# Side-chain preferences of a minibinder against a Portibacter RNA-binding protein

A helical tyrosine, offering both an aromatic face and a hydrogen-bonding hydroxyl, is the most distinctive residue of this site on the target, an RNA-binding protein from Portibacter. The binder is a helical miniprotein of 90 residues. All structures are predictions, and every change in binding is a model's assessment of them, not a measurement.

Target sequence, possibly a single domain: MPIKDILSNFIKQNKITPGYYNAKVQQIWEAKMGPSVNKHTRSVILSKDQLYIKVDSAPLKNEFMLSKDKIIALLNKELGSEIIKKIFIN

Starting binder sequence: SSENLKKYAKFLKKIFKKVFYQAGVSPSEVKKMSFDDLVERIIESFPGEDEEENKELEKFLRFIKKDVKNEGIDFDDDDDDEEFKKILNQ

Backbone model:
Amino acid sequence: MPIKDILSNFIKQNKITPGYYNAKVQQIWEAKMGPSVNKHTRSVILSKDQLYIKVDSAPLKNEFMLSKDKIIALLNKELGSEIIKKIFIN
Amino acid sequence: SSENLKKYAKFLKKIFKKVFYQAGVSPSEVKKMSFDDLVERIIESFPGEDEEENKELEKFLRFIKKDVKNEGIDFDDDDDDEEFKKILNQ
Repeated sequence: MPIKDILSNFIKQNKITPGYYNAKVQQIWEAKMGPSVNKHTRSVILSKDQLYIKVDSAPLKNEFMLSKDKIIALLNKELGSEIIKKIFIN
Repeated sequence: SSENLKKYAKFLKKIFKKVFYQAGVSPSEVKKMSFDDLVERIIESFPGEDEEENKELEKFLRFIKKDVKNEGIDFDDDDDDEEFKKILNQ
């Protein structure tokens, strides 16, 4: 069996790729957004190509709603590819 | 979140070792391979460039190789066989 097929099966079985990108997005968010934003950020979760941000500040939520494209571009640049396609802010 | 990245990188290294074991590489030879060695040898095993899935997997592998180095993730676990069996049973 080709090495590529064996590896692909194991990565899928253990959800390594989505798990790693999810952890990396959380790290990038923490590093880039600053203490004030991080204080109000309740969760950052990447599922496939959709990023879910939960914040407990109405002004920040409104700012993020207006800046969706900028947030996606920032995070994808740090990820090195177009992983995130859509962002949801609650 | 750095701890989560380390966790996923360690699991990925174990998956790489499993891949080489199934390809018939001896355990003593695999144990001598660094994370970088494992990644590069896997990428070299990919067939031609025509499939999107191969490009996506190579992109992930090159990203994690670079990220592991940038984050200073240390692979100091000596219980490779036990962790490997655990991954196999998943």

Binder helices 1 and 4 initially meet around target Y20 and extend along a hydrophobic strip that includes target I3, L7, F10, I11 and I16. Each trial makes replacements in the binder and is compared with the reference, the best design up to that point.

## The tyrosine and the hydrophobic strip

In trial 1, F11M/D67L is predicted to be strongly deleterious. In the reference, binder F11 rests on target I16, while D67 hydrogen-bonds to target Y20 and forms a salt bridge with target K24. Leucine can supply neither polar interaction, a plausible cost, but the variant cannot be placed reliably on the target.

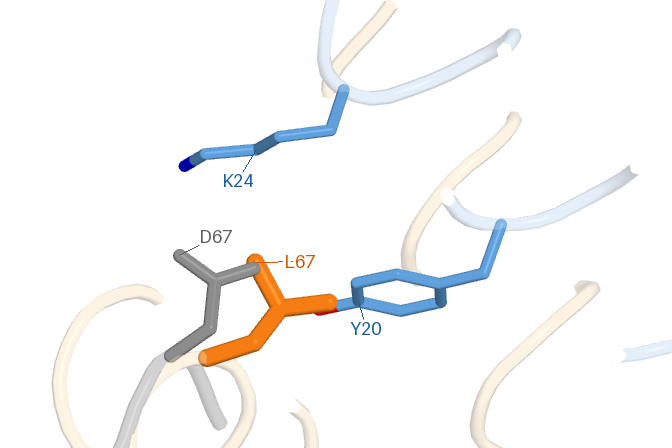
D67L beside target Y20 and K24, with the variant laid onto the earlier pose, the old side chain in gray, the new one in orange and target residues in blue. Here and below, any dashes link polar atoms that lie close in one sampled model; the discussion ignores those that don't recur across predictions.

Trial 2, Q22V/N54D, is predicted to be neutral and is not retained. Valine preserves the glutamine's contact with target I6. At binder position 54, a hydrogen bond to target K4 becomes a salt bridge, an exchange that may yield little where water competes for both charges.

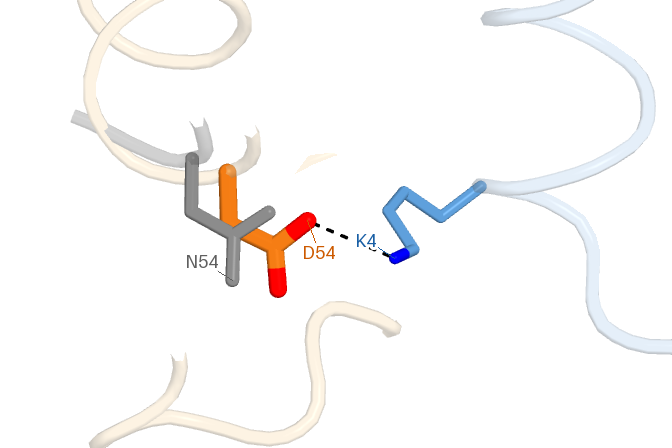
N54D beside target K4.

V19I/I64S, in trial 3, leaves predicted binding essentially unchanged, so the reference stands. Isoleucine 19 still meets target I3, I6 and L7 but no longer F10, and binder Q22 leaves target I6. Serine 64 only grazes target Y20, against which the isoleucine sits. These losses do not explain the neutral result.

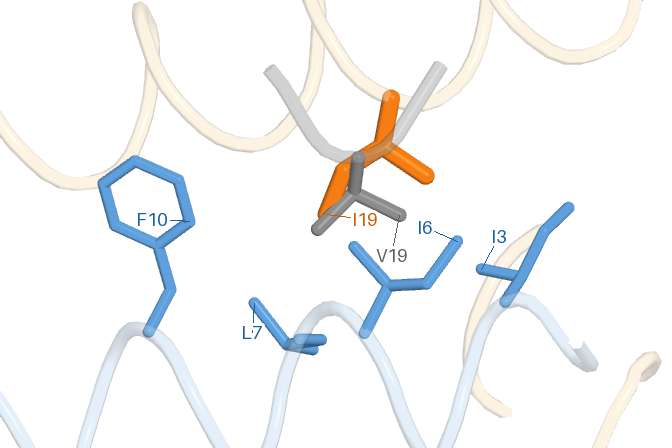
V19I with target I3, I6, L7 and F10.

Trial 4 introduces S1Y/L5Y and is computed to be highly unfavorable. Binder S1 is peripheral, whereas L5 nestles among target Y20, A23, K24 and Q27. A tyrosine ring may be too bulky for that space, although no dependable model of the complex is available to confirm it.

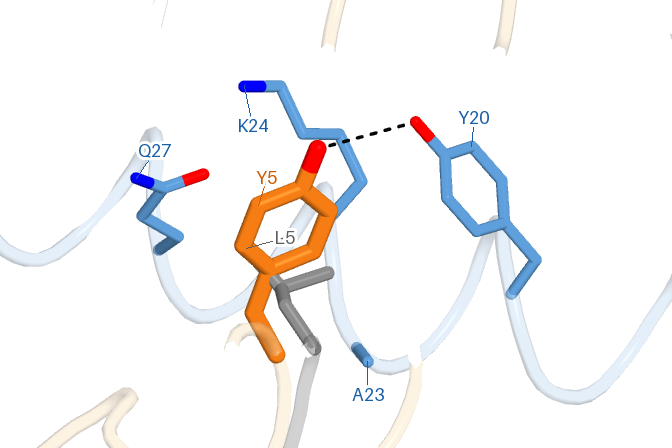
L5Y with target Y20, A23, K24 and Q27.

With F11L/L12K, trial 5 is predicted to bind worse. Leucine 11 maintains contact with target I16, but residue 12 leaves target I11 and I16 to lie against Y20 and hydrogen-bond to it. The new bond may not repay the lost hydrophobic cover. Farther away, binder S45 separates from target I3.

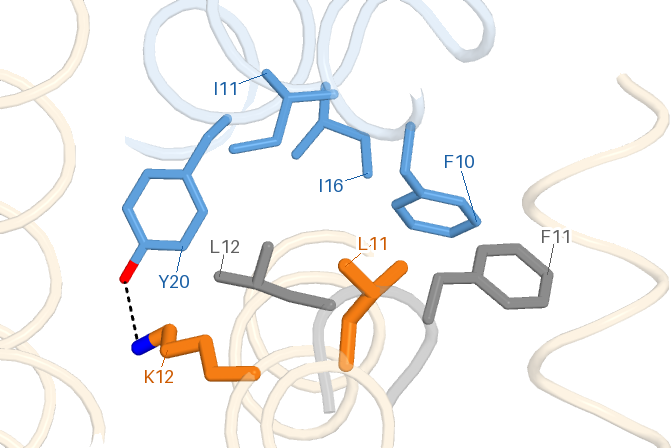
F11L/L12K with target F10, I11, I16 and Y20.

In trial 6, S1E/L12P is computed to be unfavorable. Residue 1 stays marginal, just brushing target E30, and proline retains none of the leucine's contact with target I11 and I16. Because proline lacks a backbone amide hydrogen, it may also disturb binder helix 1.

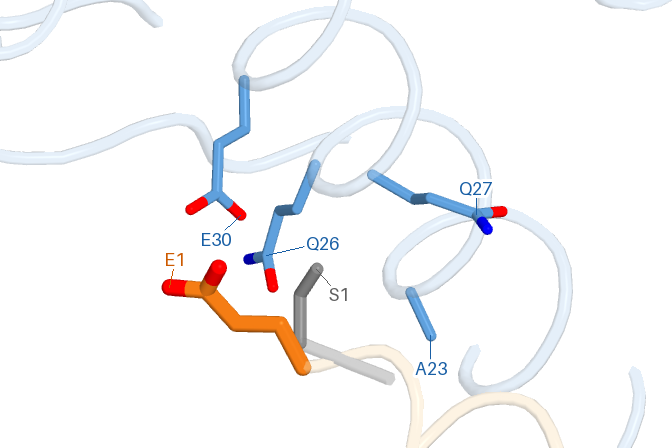
S1E with target A23, Q26, Q27 and E30.

Trial 7, L12M/L57I/D67E, is predicted to be strongly deleterious, with no trustworthy binding geometry. The original leucines cover target I11 and I16 from position 12 and target L7 from position 57. Glutamate conserves the charge of D67, but its extra methylene could misalign the carboxylate with target Y20 and K24. The individual effects cannot be separated.

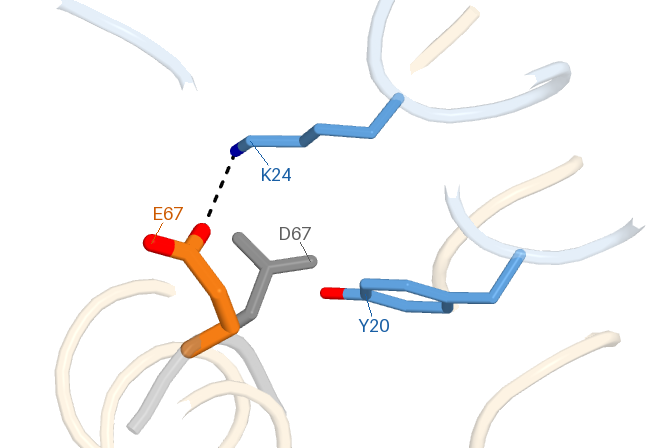
D67E beside target Y20 and K24.

In trial 8, V19T/F63M is predicted to be beneficial and becomes the reference. Threonine, similar in shape to valine, keeps the contacts with target I3, I6, L7 and F10. Methionine stays against target Y20, Y21 and K24 but gives up L79, while binder Y8 and F60 withdraw from target I16. A flexible chain may fit the target tyrosines more comfortably than a rigid ring, though the contacts alone do not account for the gain.

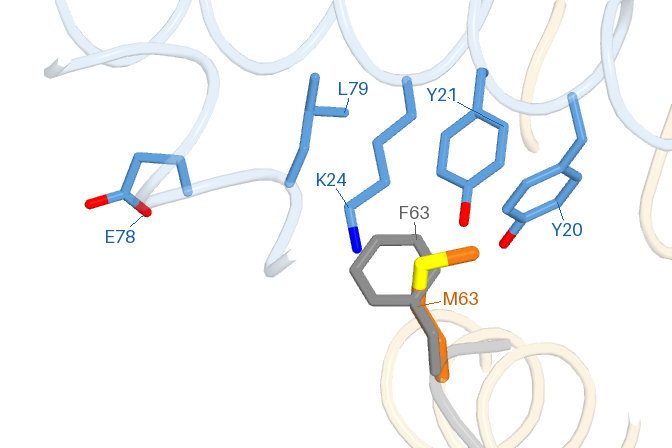
F63M with target Y20, Y21, K24, E78 and L79.

## The contact faces of binder helices 1 and 4

Trial 9 combines I15S/F16L/F60N and is predicted to bind far worse. In the reference, binder I15 lies on target F10, F16 on target L7, and F60 across target T17, Y20 and Y21. The variant's placement is uncertain, probably because so much nonpolar surface is removed from both helices together.

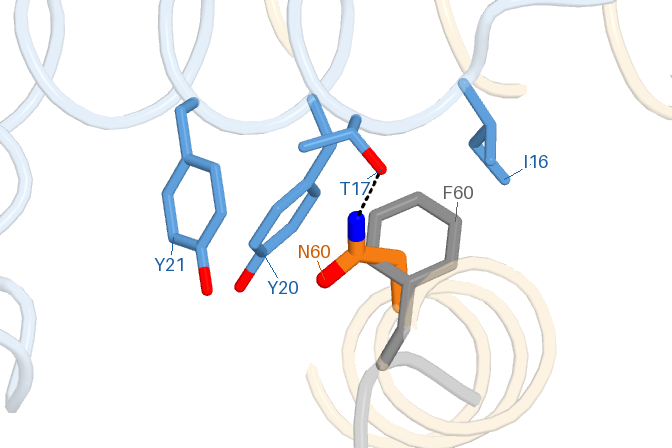
F60N with target I16, T17, Y20 and Y21.

S1A/L5I/F20E, in trial 10, is computed to be highly unfavorable and yields no reliable complex. The hydrogen bond from binder S1 to target Q26 involves backbone, so alanine might preserve it. More likely liabilities are the β-branched isoleucine facing target Y20, A23 and K24, and a charge where binder F20 covers target I3.

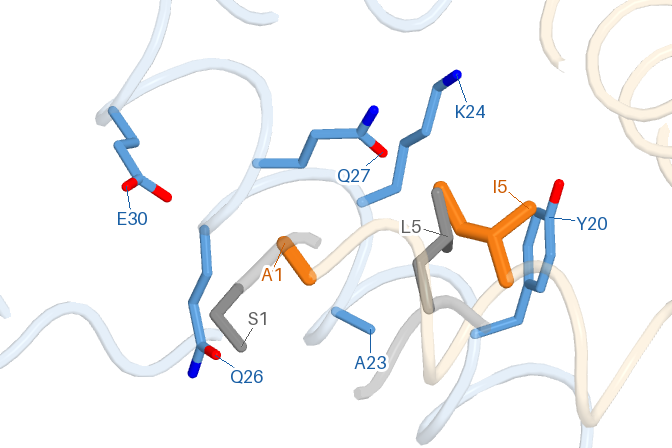
L5I/S1A with target Y20, A23, K24, Q26, Q27 and E30.

In trial 11, K18R/D67L is predicted to be strongly deleterious. Arginine lies against target F10 just as lysine does. Leucine 67, however, forfeits the hydrogen bond to target Y20 and the salt bridge to target K24, and binder M63 also loses that lysine. The contrast points to the missing aspartate as the likelier cause.

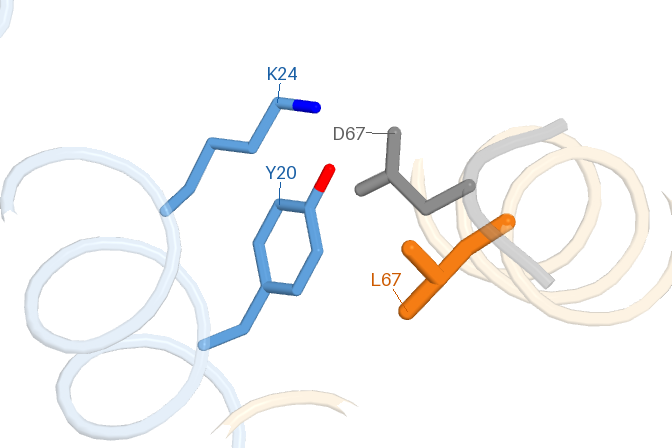
D67L beside target Y20 and K24.

Trial 12, Y8F/F16Y/L57M, is predicted to bind much worse, and its orientation on the target is unresolved. It removes a hydroxyl from the ring lying over target G19, Y20 and A23, adds one to the ring facing target L7, and alters the side chain beside target K4. Burying a hydroxyl against leucine could be costly, but no replacement is isolated.

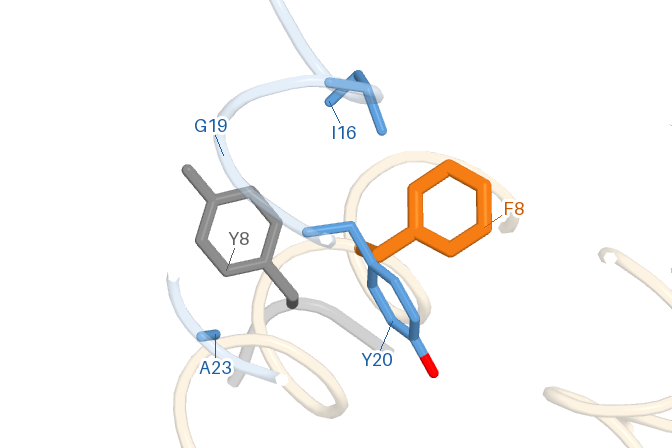
Y8F, with the variant laid onto the earlier pose, near target I16, G19, Y20 and A23.

In trial 13, I15L/I64V is computed to be favorable, and both replacements are carried forward. Leucine 15 keeps target F10 and additionally reaches I16, while the smaller valine 64 still touches target Y20. Binder Y8 regains target I16, and binder L12 moves from target I16 to I11. A better fit of helix 1 along the strip is a reasonable interpretation, although valine may contribute.

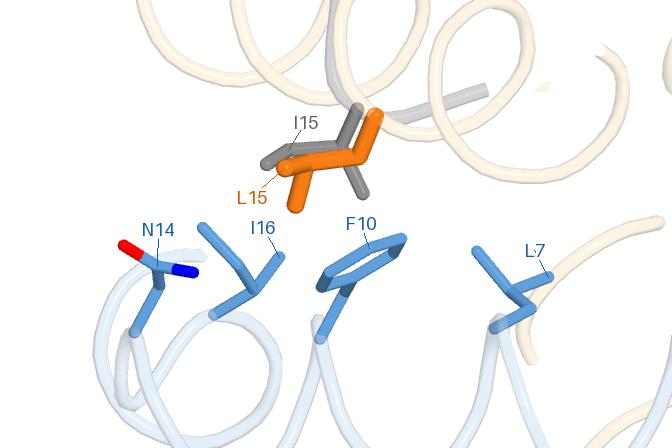
I15L with target L7, F10, N14 and I16.

## The target's N-terminal helix

Trial 14, L57M/G72L, is predicted to be deleterious. Methionine settles against target I11, whereas the leucine only skims target K4 and I11. Position 72 has no persistent target contact in either design, so the interface does not explain the decline. One possibility is that this binder loop needs the backbone freedom of glycine.

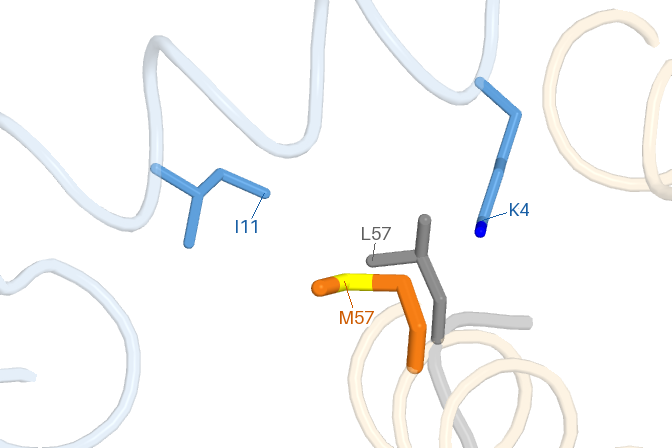
L57M beside target K4 and I11.

With F46A/L57M/F60L, trial 15 is predicted to bind better and supplies the new reference. Alanine 46 largely releases target K4, while methionine 57 now engages target K4, L7 and I11. Leucine 60 retains target T17 and Y20 and trades I16 for I11. Hydrogen bonds involving backbone appear from binder I43 and S45 to target K4 and from binder E49 to target D5, as binder N54 lets go of target K4. Removing the rings may give methionine and the nearby loop room to settle, which would fit the poorer results for L57M when both phenylalanines are present.

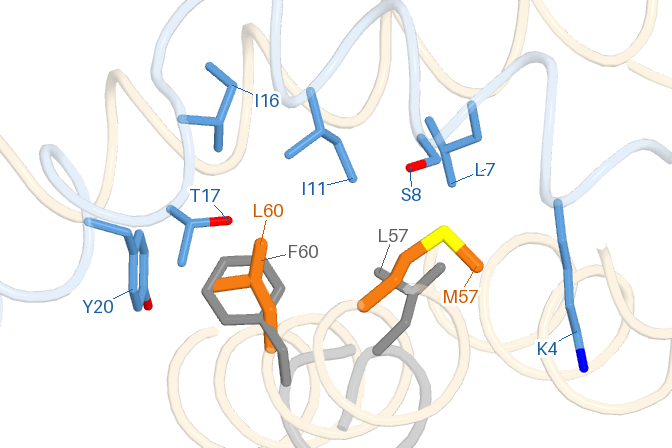
F60L/L57M with target K4, L7, S8, I11, I16, T17 and Y20.

In trial 16, I42F/S45E is computed to be highly unfavorable. Phenylalanine extends residue 42 from target L7 to I11 as well, and glutamate 45 exchanges the hydrogen bond with target K4 for contact with target I3 and L7. The binder shifts, pulling its F11 off target N14 and I16 and its F16 off target L7. The added bulk appears to displace helix 1.

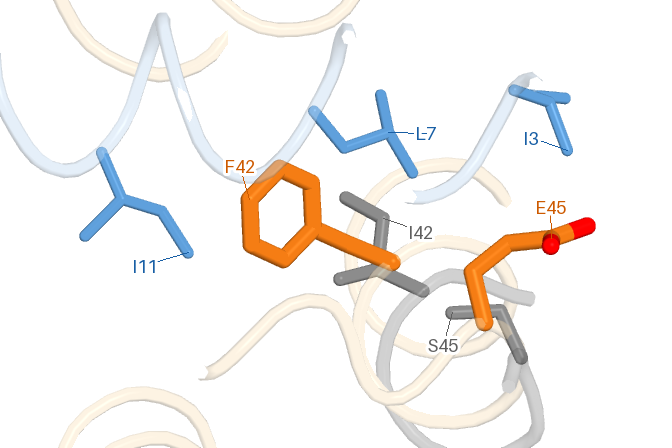
I42F/S45E near target I3, L7 and I11, with the old binder laid onto the new pose.

## The tyrosine's helix and the binder loop

Trial 17 introduces L5F/F11L/D67N and is predicted to be strongly deleterious, without a credible docked structure. Phenylalanine may crowd the leucine's niche among target Y20, A23, K24 and Q27, and leucine 11 offers less surface to target N14 and I16. Asparagine can still hydrogen-bond but lacks the charge for a salt bridge with target K24. Any of these could contribute.

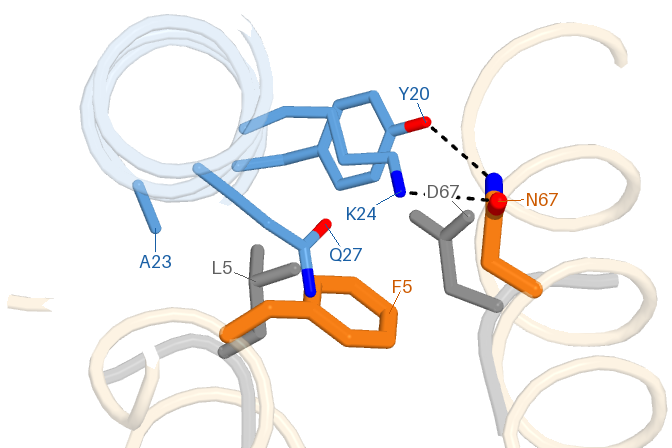
L5F/D67N with target Y20, A23, K24 and Q27.

Y8I/P27K/S45E, in trial 18, is predicted to bind worse. Binder Y8 spans target I16, G19, Y20 and A23, whereas isoleucine reaches only Y20. Position 27 stays off the interface, and glutamate 45 keeps the backbone hydrogen bond to target K4 while touching target I3. Losing the broad ring plausibly matters, though binder E53 also loses its hydrogen bond to target S8.

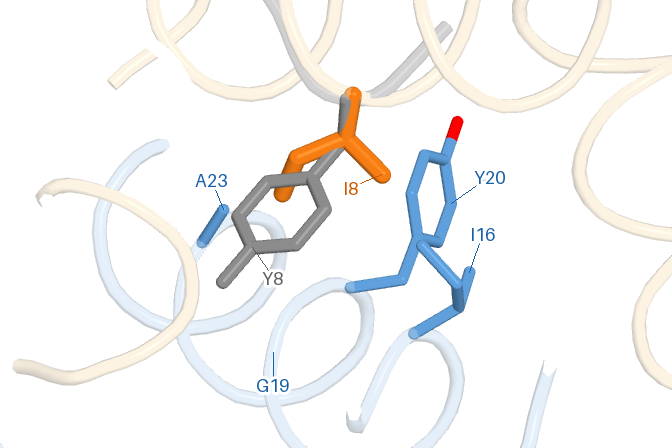
Y8I with target I16, G19, Y20 and A23.

In trial 19, Y8E/A46F/E49S is computed to be highly unfavorable. Glutamate 8 remains over target G19, Y20 and A23 but misses I16. Phenylalanine 46 finds no stable partner, and the backbone hydrogen bond between residue 49 and target D5 disappears. The binder changes position, again detaching its F11 and F16 from the strip, which may underlie the large penalty.

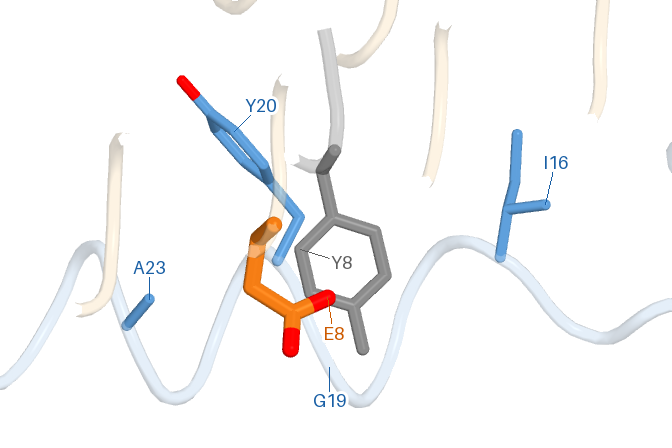
Y8E with target I16, G19, Y20 and A23.

## The interface as a whole

The best design overall is that of trial 15. It carries I15L/V19T/F46A/L57M/F60L/F63M/I64V and is predicted to bind far better than the starting binder, with a confidently modelled interface.

Final binder sequence: SSENLKKYAKFLKKLFKKTFYQAGVSPSEVKKMSFDDLVERIIESAPGEDEEENKEMEKLLRMVKKDVKNEGIDFDDDDDDEEFKKILNQ

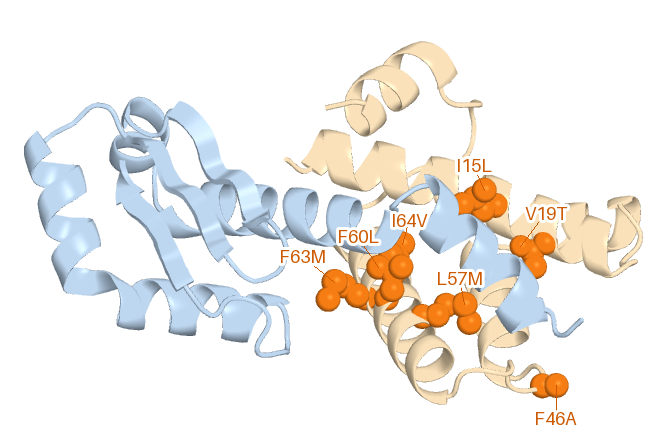
The final complex, with the target in pale blue, the binder in pale orange and side chains that differ from the start as orange spheres.

Around target Y20, the predictions favor a nonpolar enclosure with a short acidic side chain at its edge. Binder D67 links target Y20 and K24, L5 fills the adjoining niche, and Y8 lies over target G19. Every variant altering one of these binder residues fares worse, although always alongside other replacements. Nonaromatic L60, M63 and V64 complete the binder's side of the enclosure.

Along the strip from target I3 to I16, the predictions favor hydrophobic cover from binder F11, L12, L15, F16, F20 and I42, with a β-branched residue such as threonine at 19. Methionine at 57 is favored in company with the smaller A46 and L60, where the binder also makes backbone hydrogen bonds with target K4 and D5.

The predictions argue against lengthening or neutralizing binder D67, placing rings or β-branching at 5, introducing charge at 12 or 20 or proline at 12, and adding bulk at 42 and 45. On this target, a new local contact appears worthwhile only if helix 1 stays seated along the strip.